Substitutions in a minibinder against adenosylmethionine decarboxylase

The target is adenosylmethionine decarboxylase from an unclassified Mesorhizobium: MDARVTDQPQAVQAQPFAPGLHLLVDFWECRGLRDAEGIERTLREAAAACGATVLGVILHNFGEGAGITGVALLAESHISIHTWPETGYAALDLFMCGRCDPRGALPVLEAWFSPGRTRITEHRRG

The starting binder is a helical protein of 92 residues: SEAARAELRRRVAGLEDSADFFENMAEMIEERGLSEEDEEELEEFEEEIEELREMIEEARENEDDEALREIKDRLRAVLMDFMEWLIRILNQ

Backbone model:
């Protein structure tokens, strides 16, 4: 059976898009967790490193050193972040569809946050 | 003391800033156009934020620092849930 497999009618439909990749990123012993402007710049650079188009970045600073929560809105993709400066912890969630690989963001994120310990969990959709 | 009252006002203003952030975001996402179901979910967030604004005003009037701390925790939780909801909407 080295021929093409087209001899049976099937409900086989080529998917018009590649599956997505979801990264759950845990950073410990970080720097820059209170700096909203630095975080925004870093999220934009991280998205660009993956070839993703940034539609906008929404961040909220809870004040009094309580951290930042936010999302980078990308075309058919996103990056979310929550920081806990009091413990040096950042949680990021990166999801990118087909044409983009969110792992390309990791060097950019690591350069800004300078984590002492990391954990990356990958989950493929599709 | 005057210092304590000034600190209370700063804390109240910070909580109100968080509620304002939600309202600005809700307005922006509504302009995008939402399904009926998504609009109902957004209304639930709006109701919770409105309740928190009432609680903020009551805590301000009573100079109740413990209530303000509880409101801050709850407001942070609501905003984190809202950001997760927003991500789900954007993935549609």
């Amino acid at each position: 059976m080295d021929a093409r497999v087209t001899d049976q009618p099937q409900a086989v439909q080529a998917q018009p898009f590649a599956p997505g990749l979801h990264l759950l990123v845990d950073f410990w012993e970080c720097r820059g967790l209170r700096d909203a402007e630095g975080i925004e710049r870093t999220l934009r650079e991280a998205a660009a490193a993956c070839g993703a188009t940034v539609l906008g970045v929404i961040l909220h600073n809870f004040g009094e050193g309580a951290g930042i929560t936010g999302v980078a809105l990308l075309a058919e993709s996103h990056i979310s972040i929550h920081t806990w400066p009091e413990t040096g912890y950042a949680a990021l969630d990166l999801f990118m569809c087909g044409r983009c690989d969110p792992r390309g963001a990791l060097p950019v994120l690591e350069a800004w946050f300078s984590p002492g310990r990391t954990r990356i969990t990958e989950h493929r959709r599709g | 003391s005057e210092a304590a009252r000034a600190e209370l006002r700063r804390r109240v203003a910070g909580l109100e800033d968080s509620a304002d952030f939600f309202e600005n975001m809700a307005e922006m996402i509504e302009e995008r156009g939402l399904s009926e179901e998504d609009e109902e979910e957004l209304e639930e967030f709006e109701e919770e934020i409105e309740e928190l604004r009432e609680m903020i005003e009551e805590a301000r009037e009573n100079e109740d620092d413990e209530a303000l701390r509880e409101i801050k925790d709850r407001l942070r939780a609501v905003l984190m849930d809202f950001m997760e909801w927003l991500i789900r909407i954007l993935n549609q």

The site is a set of target strands and adjoining loops, where nonpolar I58, F62, V71, L73 and W84 lie among the histidines H60, H78 and H82. The binder meets it with helices 1 and 3. All structures and changes in binding described here are computed predictions, and none has been measured. Each candidate alters the working design, meaning the highest-ranked binder so far, and is compared with it.

1. In helix 3, binder M83 rests against target G70 and V71. What does M to N at position 83 do? It brings a predicted loss and is dropped. The candidate cannot be placed reliably on the target, perhaps because a short, polar amide is a poor cover for this nonpolar patch.

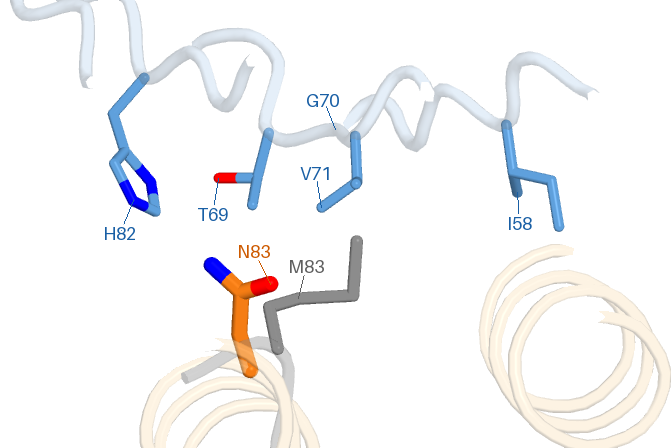
M to N at position 83, with the old side chain gray, the new one orange, and target I58, T69, G70, V71 and H82 blue. Each close-up shows one of several predicted models, with close polar atoms joined by dashes; the text goes by what most predictions agree on, which may be fewer bonds.

2. How does M to L at position 83 fare against the same target G70 and V71? It also ranks lower, so methionine stays. Again no dependable binding arrangement emerges. Hydrophobicity alone seems insufficient: glycine leaves a low spot on a strand, which flexible methionine may reach more easily than branched leucine.

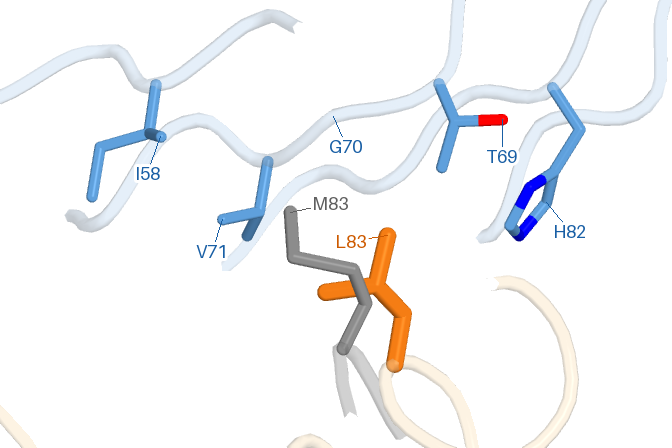
M to L at position 83, with target I58, T69, G70, V71 and H82.

3. Binder D17 in helix 1 grazes target H60, while binder I87 in helix 3 lies against target H78 and S80. What follows from D to T at position 17 with I to T at position 87? The pair is a predicted loss and is discarded. Its placement is uncertain. Threonine at 87 may supply too little nonpolar surface, but the two effects cannot be separated.

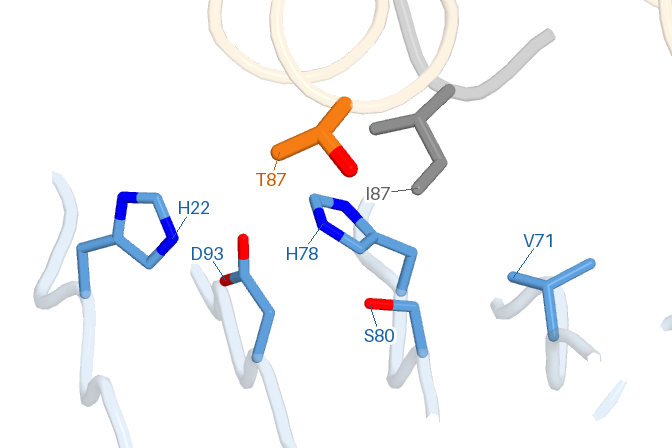
I to T at position 87, with target H22, V71, H78, S80 and D93.

4. On helix 3, binder K72 forms a salt bridge with target E64, and binder L79 leans on target F62. What about K to L at position 72 with L to F at position 79? The candidate ranks lower and is set aside. With no trustworthy model of its contacts, either the removed charge pair or crowding by the new ring could be responsible.

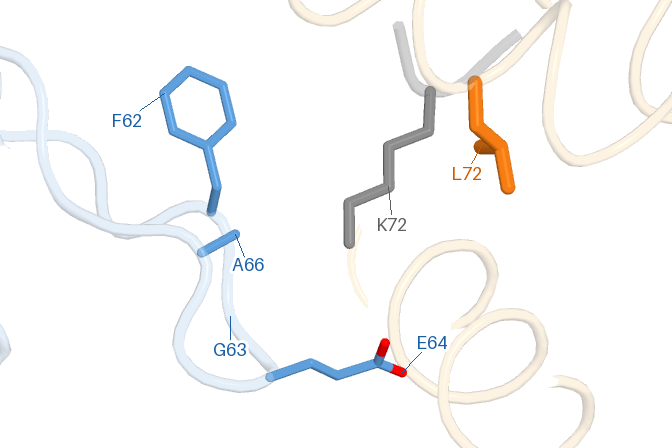
K to L at position 72, overlaid on the earlier design's pose, with target F62, G63, E64 and A66.

5. Binder L86 in helix 3 only brushes target V71. Does L to D at position 86 matter? It gives a predicted loss, and leucine is retained. No clear bound arrangement is found. So faint a contact explains little, though aspartate favors helices poorly and may be costly to bury.

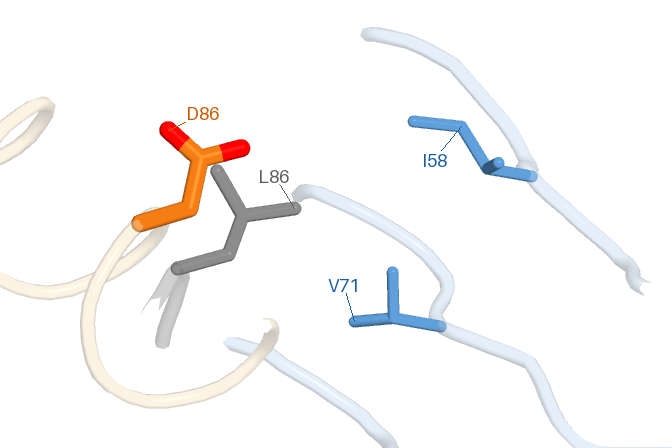
L to D at position 86, with target I58 and V71.

6. Near the end of helix 3, binder N91 hydrogen-bonds to target H78. What happens with N to H at position 91? This candidate ranks higher and becomes the working design. H91 bonds to the backbone of target S77 and lies against target S77 and H78, while binder M83 gains contact with target I58. The ring probably helps by adding packing surface while still offering a hydrogen bond.

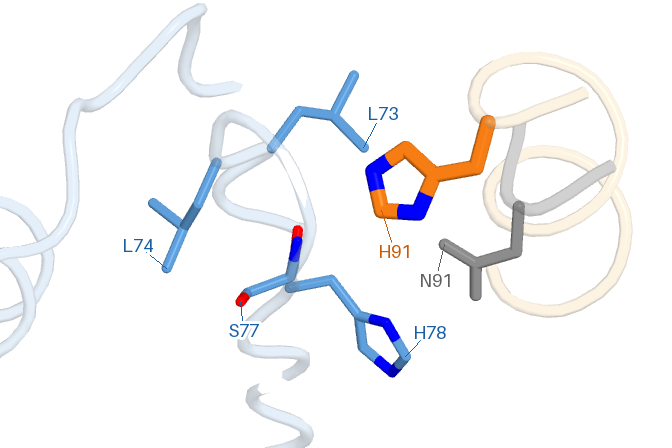
N to H at position 91, the old binder overlaid on the new pose, with target L73, L74, S77 and H78.

7. Binder I87 now sits against target V71 and H78. Where does I to V at position 87 rank? It ranks higher, and valine is carried forward. V87 touches the same residues, so the contacts do not explain the gain. A smaller side chain that remains nonpolar may simply fit more comfortably.

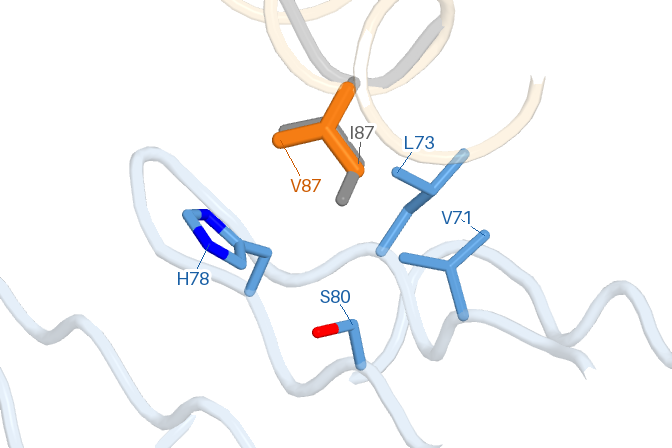
I to V at position 87, with target V71, L73, H78 and S80.

8. Binder R76 in helix 3 lies on target F62, hydrogen-bonds to the backbone of target A66 and forms a salt bridge with target E86. Binder L86 skims target I58. What comes of R to S at position 76 with L to A at position 86? A large predicted loss follows, and neither is kept. The binder's placement becomes unreliable. Serine is probably too short to replace arginine's interactions, although alanine may contribute to the loss.

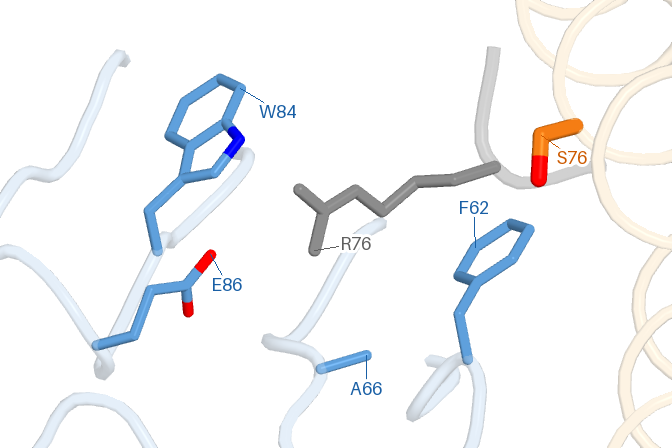
R to S at position 76, with target F62, A66, W84 and E86.

9. Binder R76 engages target F62, A66 and E86, and binder M83 covers target I58, G70 and V71. How does R to L at position 76 combine with M to A at position 83? The candidate ranks far lower and is dropped. No convincing complex is modelled, plausibly because it gives up both arginine's polar bonds and methionine's reach.

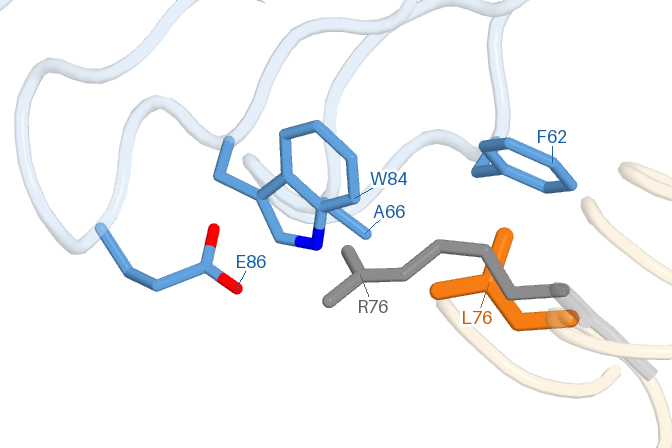
R to L at position 76, overlaid on the earlier design's pose, with target F62, A66, W84 and E86.

10. Binder G14 in helix 1 has no consistent target contact, and binder L79 meets target F62. What results from G to D at position 14 with L to I at position 79? The result is a predicted gain, and both join the working design. I79 still meets target F62, while D14 lies near the like-charged target E64. Binder M80 gains contact with target F62, and binder E84 with target H82. Better seating of helix 3 may outweigh the repulsion, but neither substitution can be credited alone.

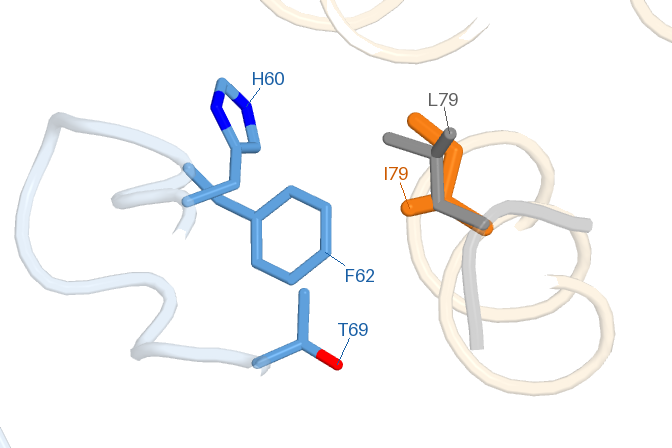
L to I at position 79, with target H60, F62 and T69.

11. Binder M83 now touches target I58, T69 and G70. What does M to L at position 83 do in this setting? It ranks lower, leaving the working design unchanged. Of those target partners, leucine keeps only T69, which suggests that it cannot span the patch.

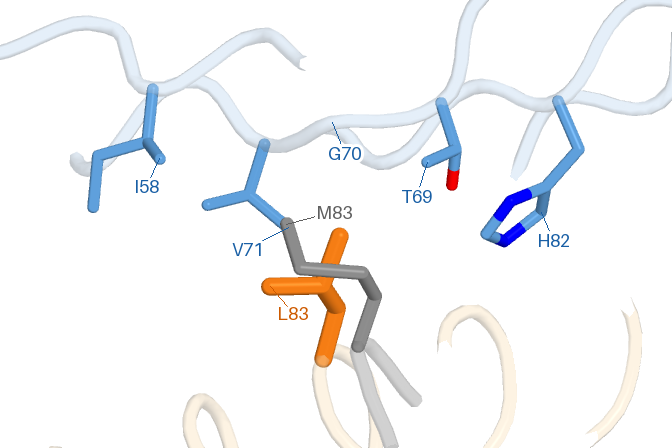
M to L at position 83, with target I58, T69, G70, V71 and H82.

12. Binder R76 still engages target F62, A66 and E86. Binder E84 in helix 3 hydrogen-bonds to target S80 and H82 and rests on the latter, close to the like-charged target D93. What about R to V at position 76 with E to H at position 84? The pair gives a predicted loss and is rejected. V76 keeps only target F62, and H84 only a bond to target H82. Binder M80 also loses target F62, and binder M83 loses target T69. The missing interactions probably cost more than relieving the repulsion returns.

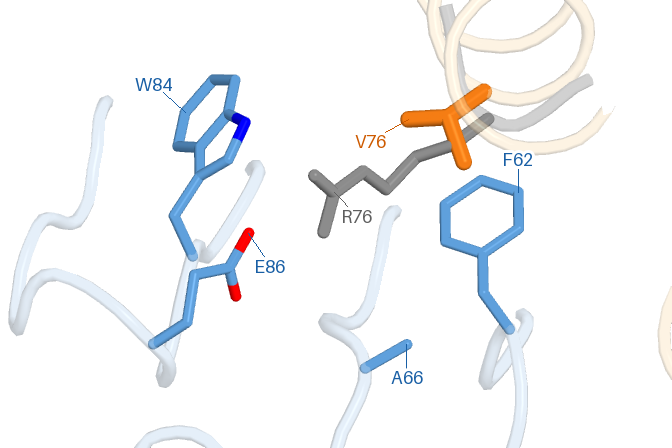
R to V at position 76, with target F62, A66, W84 and E86.

13. What does R to L at position 76 do alone, where arginine contacts target F62, A66 and E86? The predicted loss is large, so arginine stays. The candidate has no reliable placement. This isolates position 76 and suggests that nonpolar packing cannot replace arginine's length, charge and hydrogen bonding.

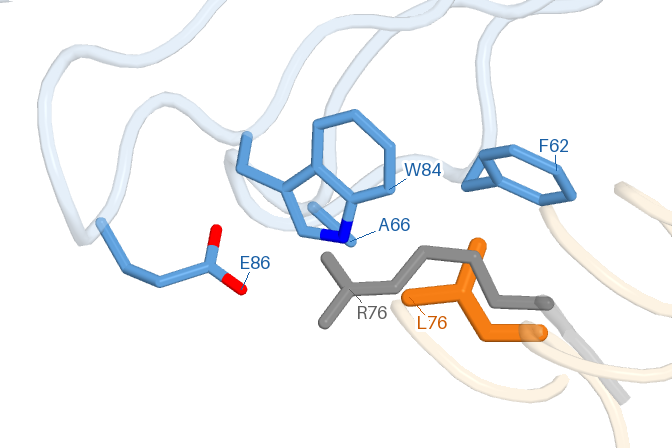
R to L at position 76, overlaid on the earlier design's pose, with target F62, A66, W84 and E86.

14. In helix 1, binder R10 just reaches target E64, and binder F21 presses on target I58 and H60. How does R to Q at position 10 fare with F to L at position 21? The candidate ranks far lower and is discarded. Its contacts cannot be modelled with confidence. Removing the broad aromatic ring seems the likelier cause, though neither substitution is tested alone.

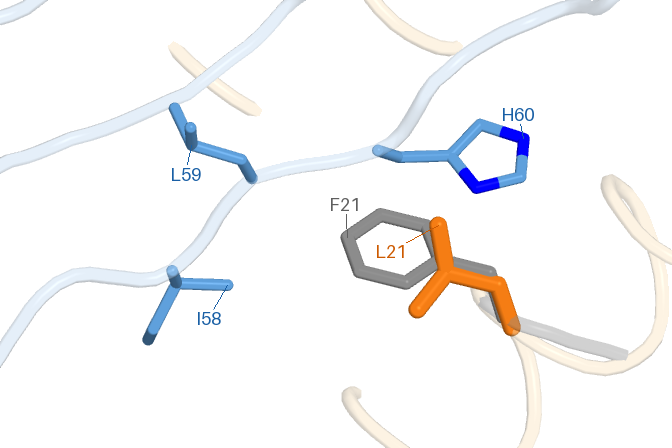
F to L at position 21, overlaid on the earlier design's pose, with target I58, L59 and H60.

15. Binder K72 now only grazes target A66, and binder L90 in helix 3 rests on target L73. What follows from K to L at position 72 with L to Y at position 90? Together they give a predicted gain and are carried forward. L72 settles against target A66, while Y90 keeps target L73 and hydrogen-bonds to the backbone of target L74. Binder E7 is no longer near the like-charged target E64, and binder M80 loses target F62. Either substitution could drive the gain. Leucine at 72 also appears in candidate 4, so its partner substitution or its surroundings probably matter.

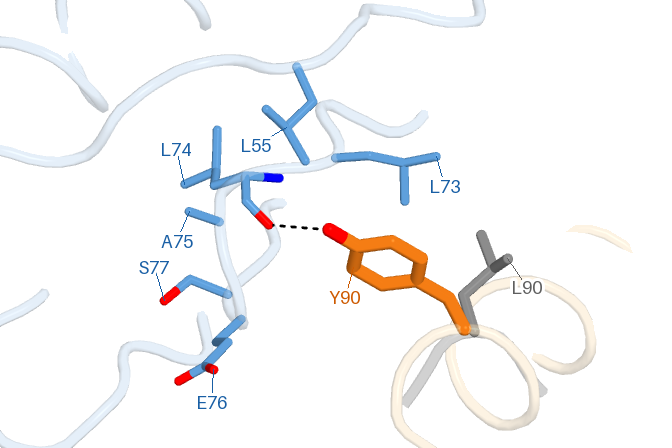
L to Y at position 90, with target L55, L73, L74, A75, E76 and S77.

16. Binder M83 now spans target I58, T69, G70 and V71. How does M to L at position 83 rank here? It ranks lower, and methionine remains. Leucine touches only target T69 and G70. Binder L72 gains target F62, but binder E84 no longer rests on target H82. Shorter reach is again the likely explanation.

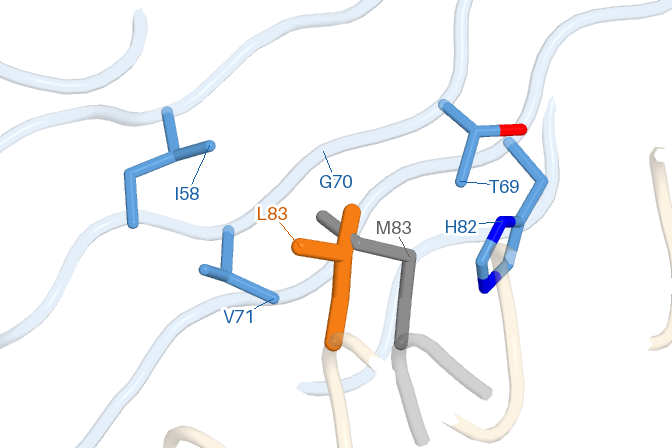
M to L at position 83, with target I58, T69, G70, V71 and H82.

The best design carries D14, L72, I79, V87, Y90 and H91, ranks far higher than the start, and has a confidently predicted interface: SEAARAELRRRVADLEDSADFFENMAEMIEERGLSEEDEEELEEFEEEIEELREMIEEARENEDDEALREILDRLRAVIMDFMEWLVRIYHQ

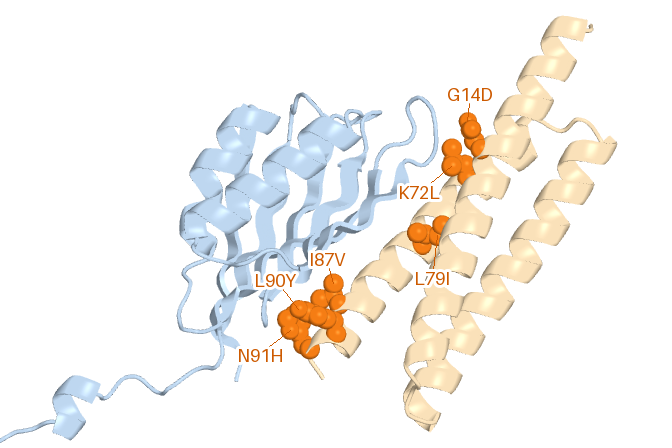
The final complex, with the target pale blue, the binder pale orange, and side chains that differ from the start as orange spheres.

Against this target, the predictions favor a nonpolar helix face held by polar bonds toward either end. The clearest preferences are arginine at binder position 76, which ties together target F62, A66, W84 and E86, and methionine at 83, which stretches across target I58, T69, G70 and V71. Single substitutions also support a small nonpolar valine at 87 and a histidine at 91, which in the final model bonds to target H78 and lies against target E76, S77 and F95.

Paired substitutions give less direct support for an aromatic ring at binder position 21, a hydrogen-bonding glutamate at 84, aliphatic side chains at 72 and 79, and a tyrosine at 90 that both packs and bonds. The predictions disfavor replacing binder R76 with a shorter, uncharged residue, exchanging binder M83 even for leucine, and placing aspartate at binder position 86.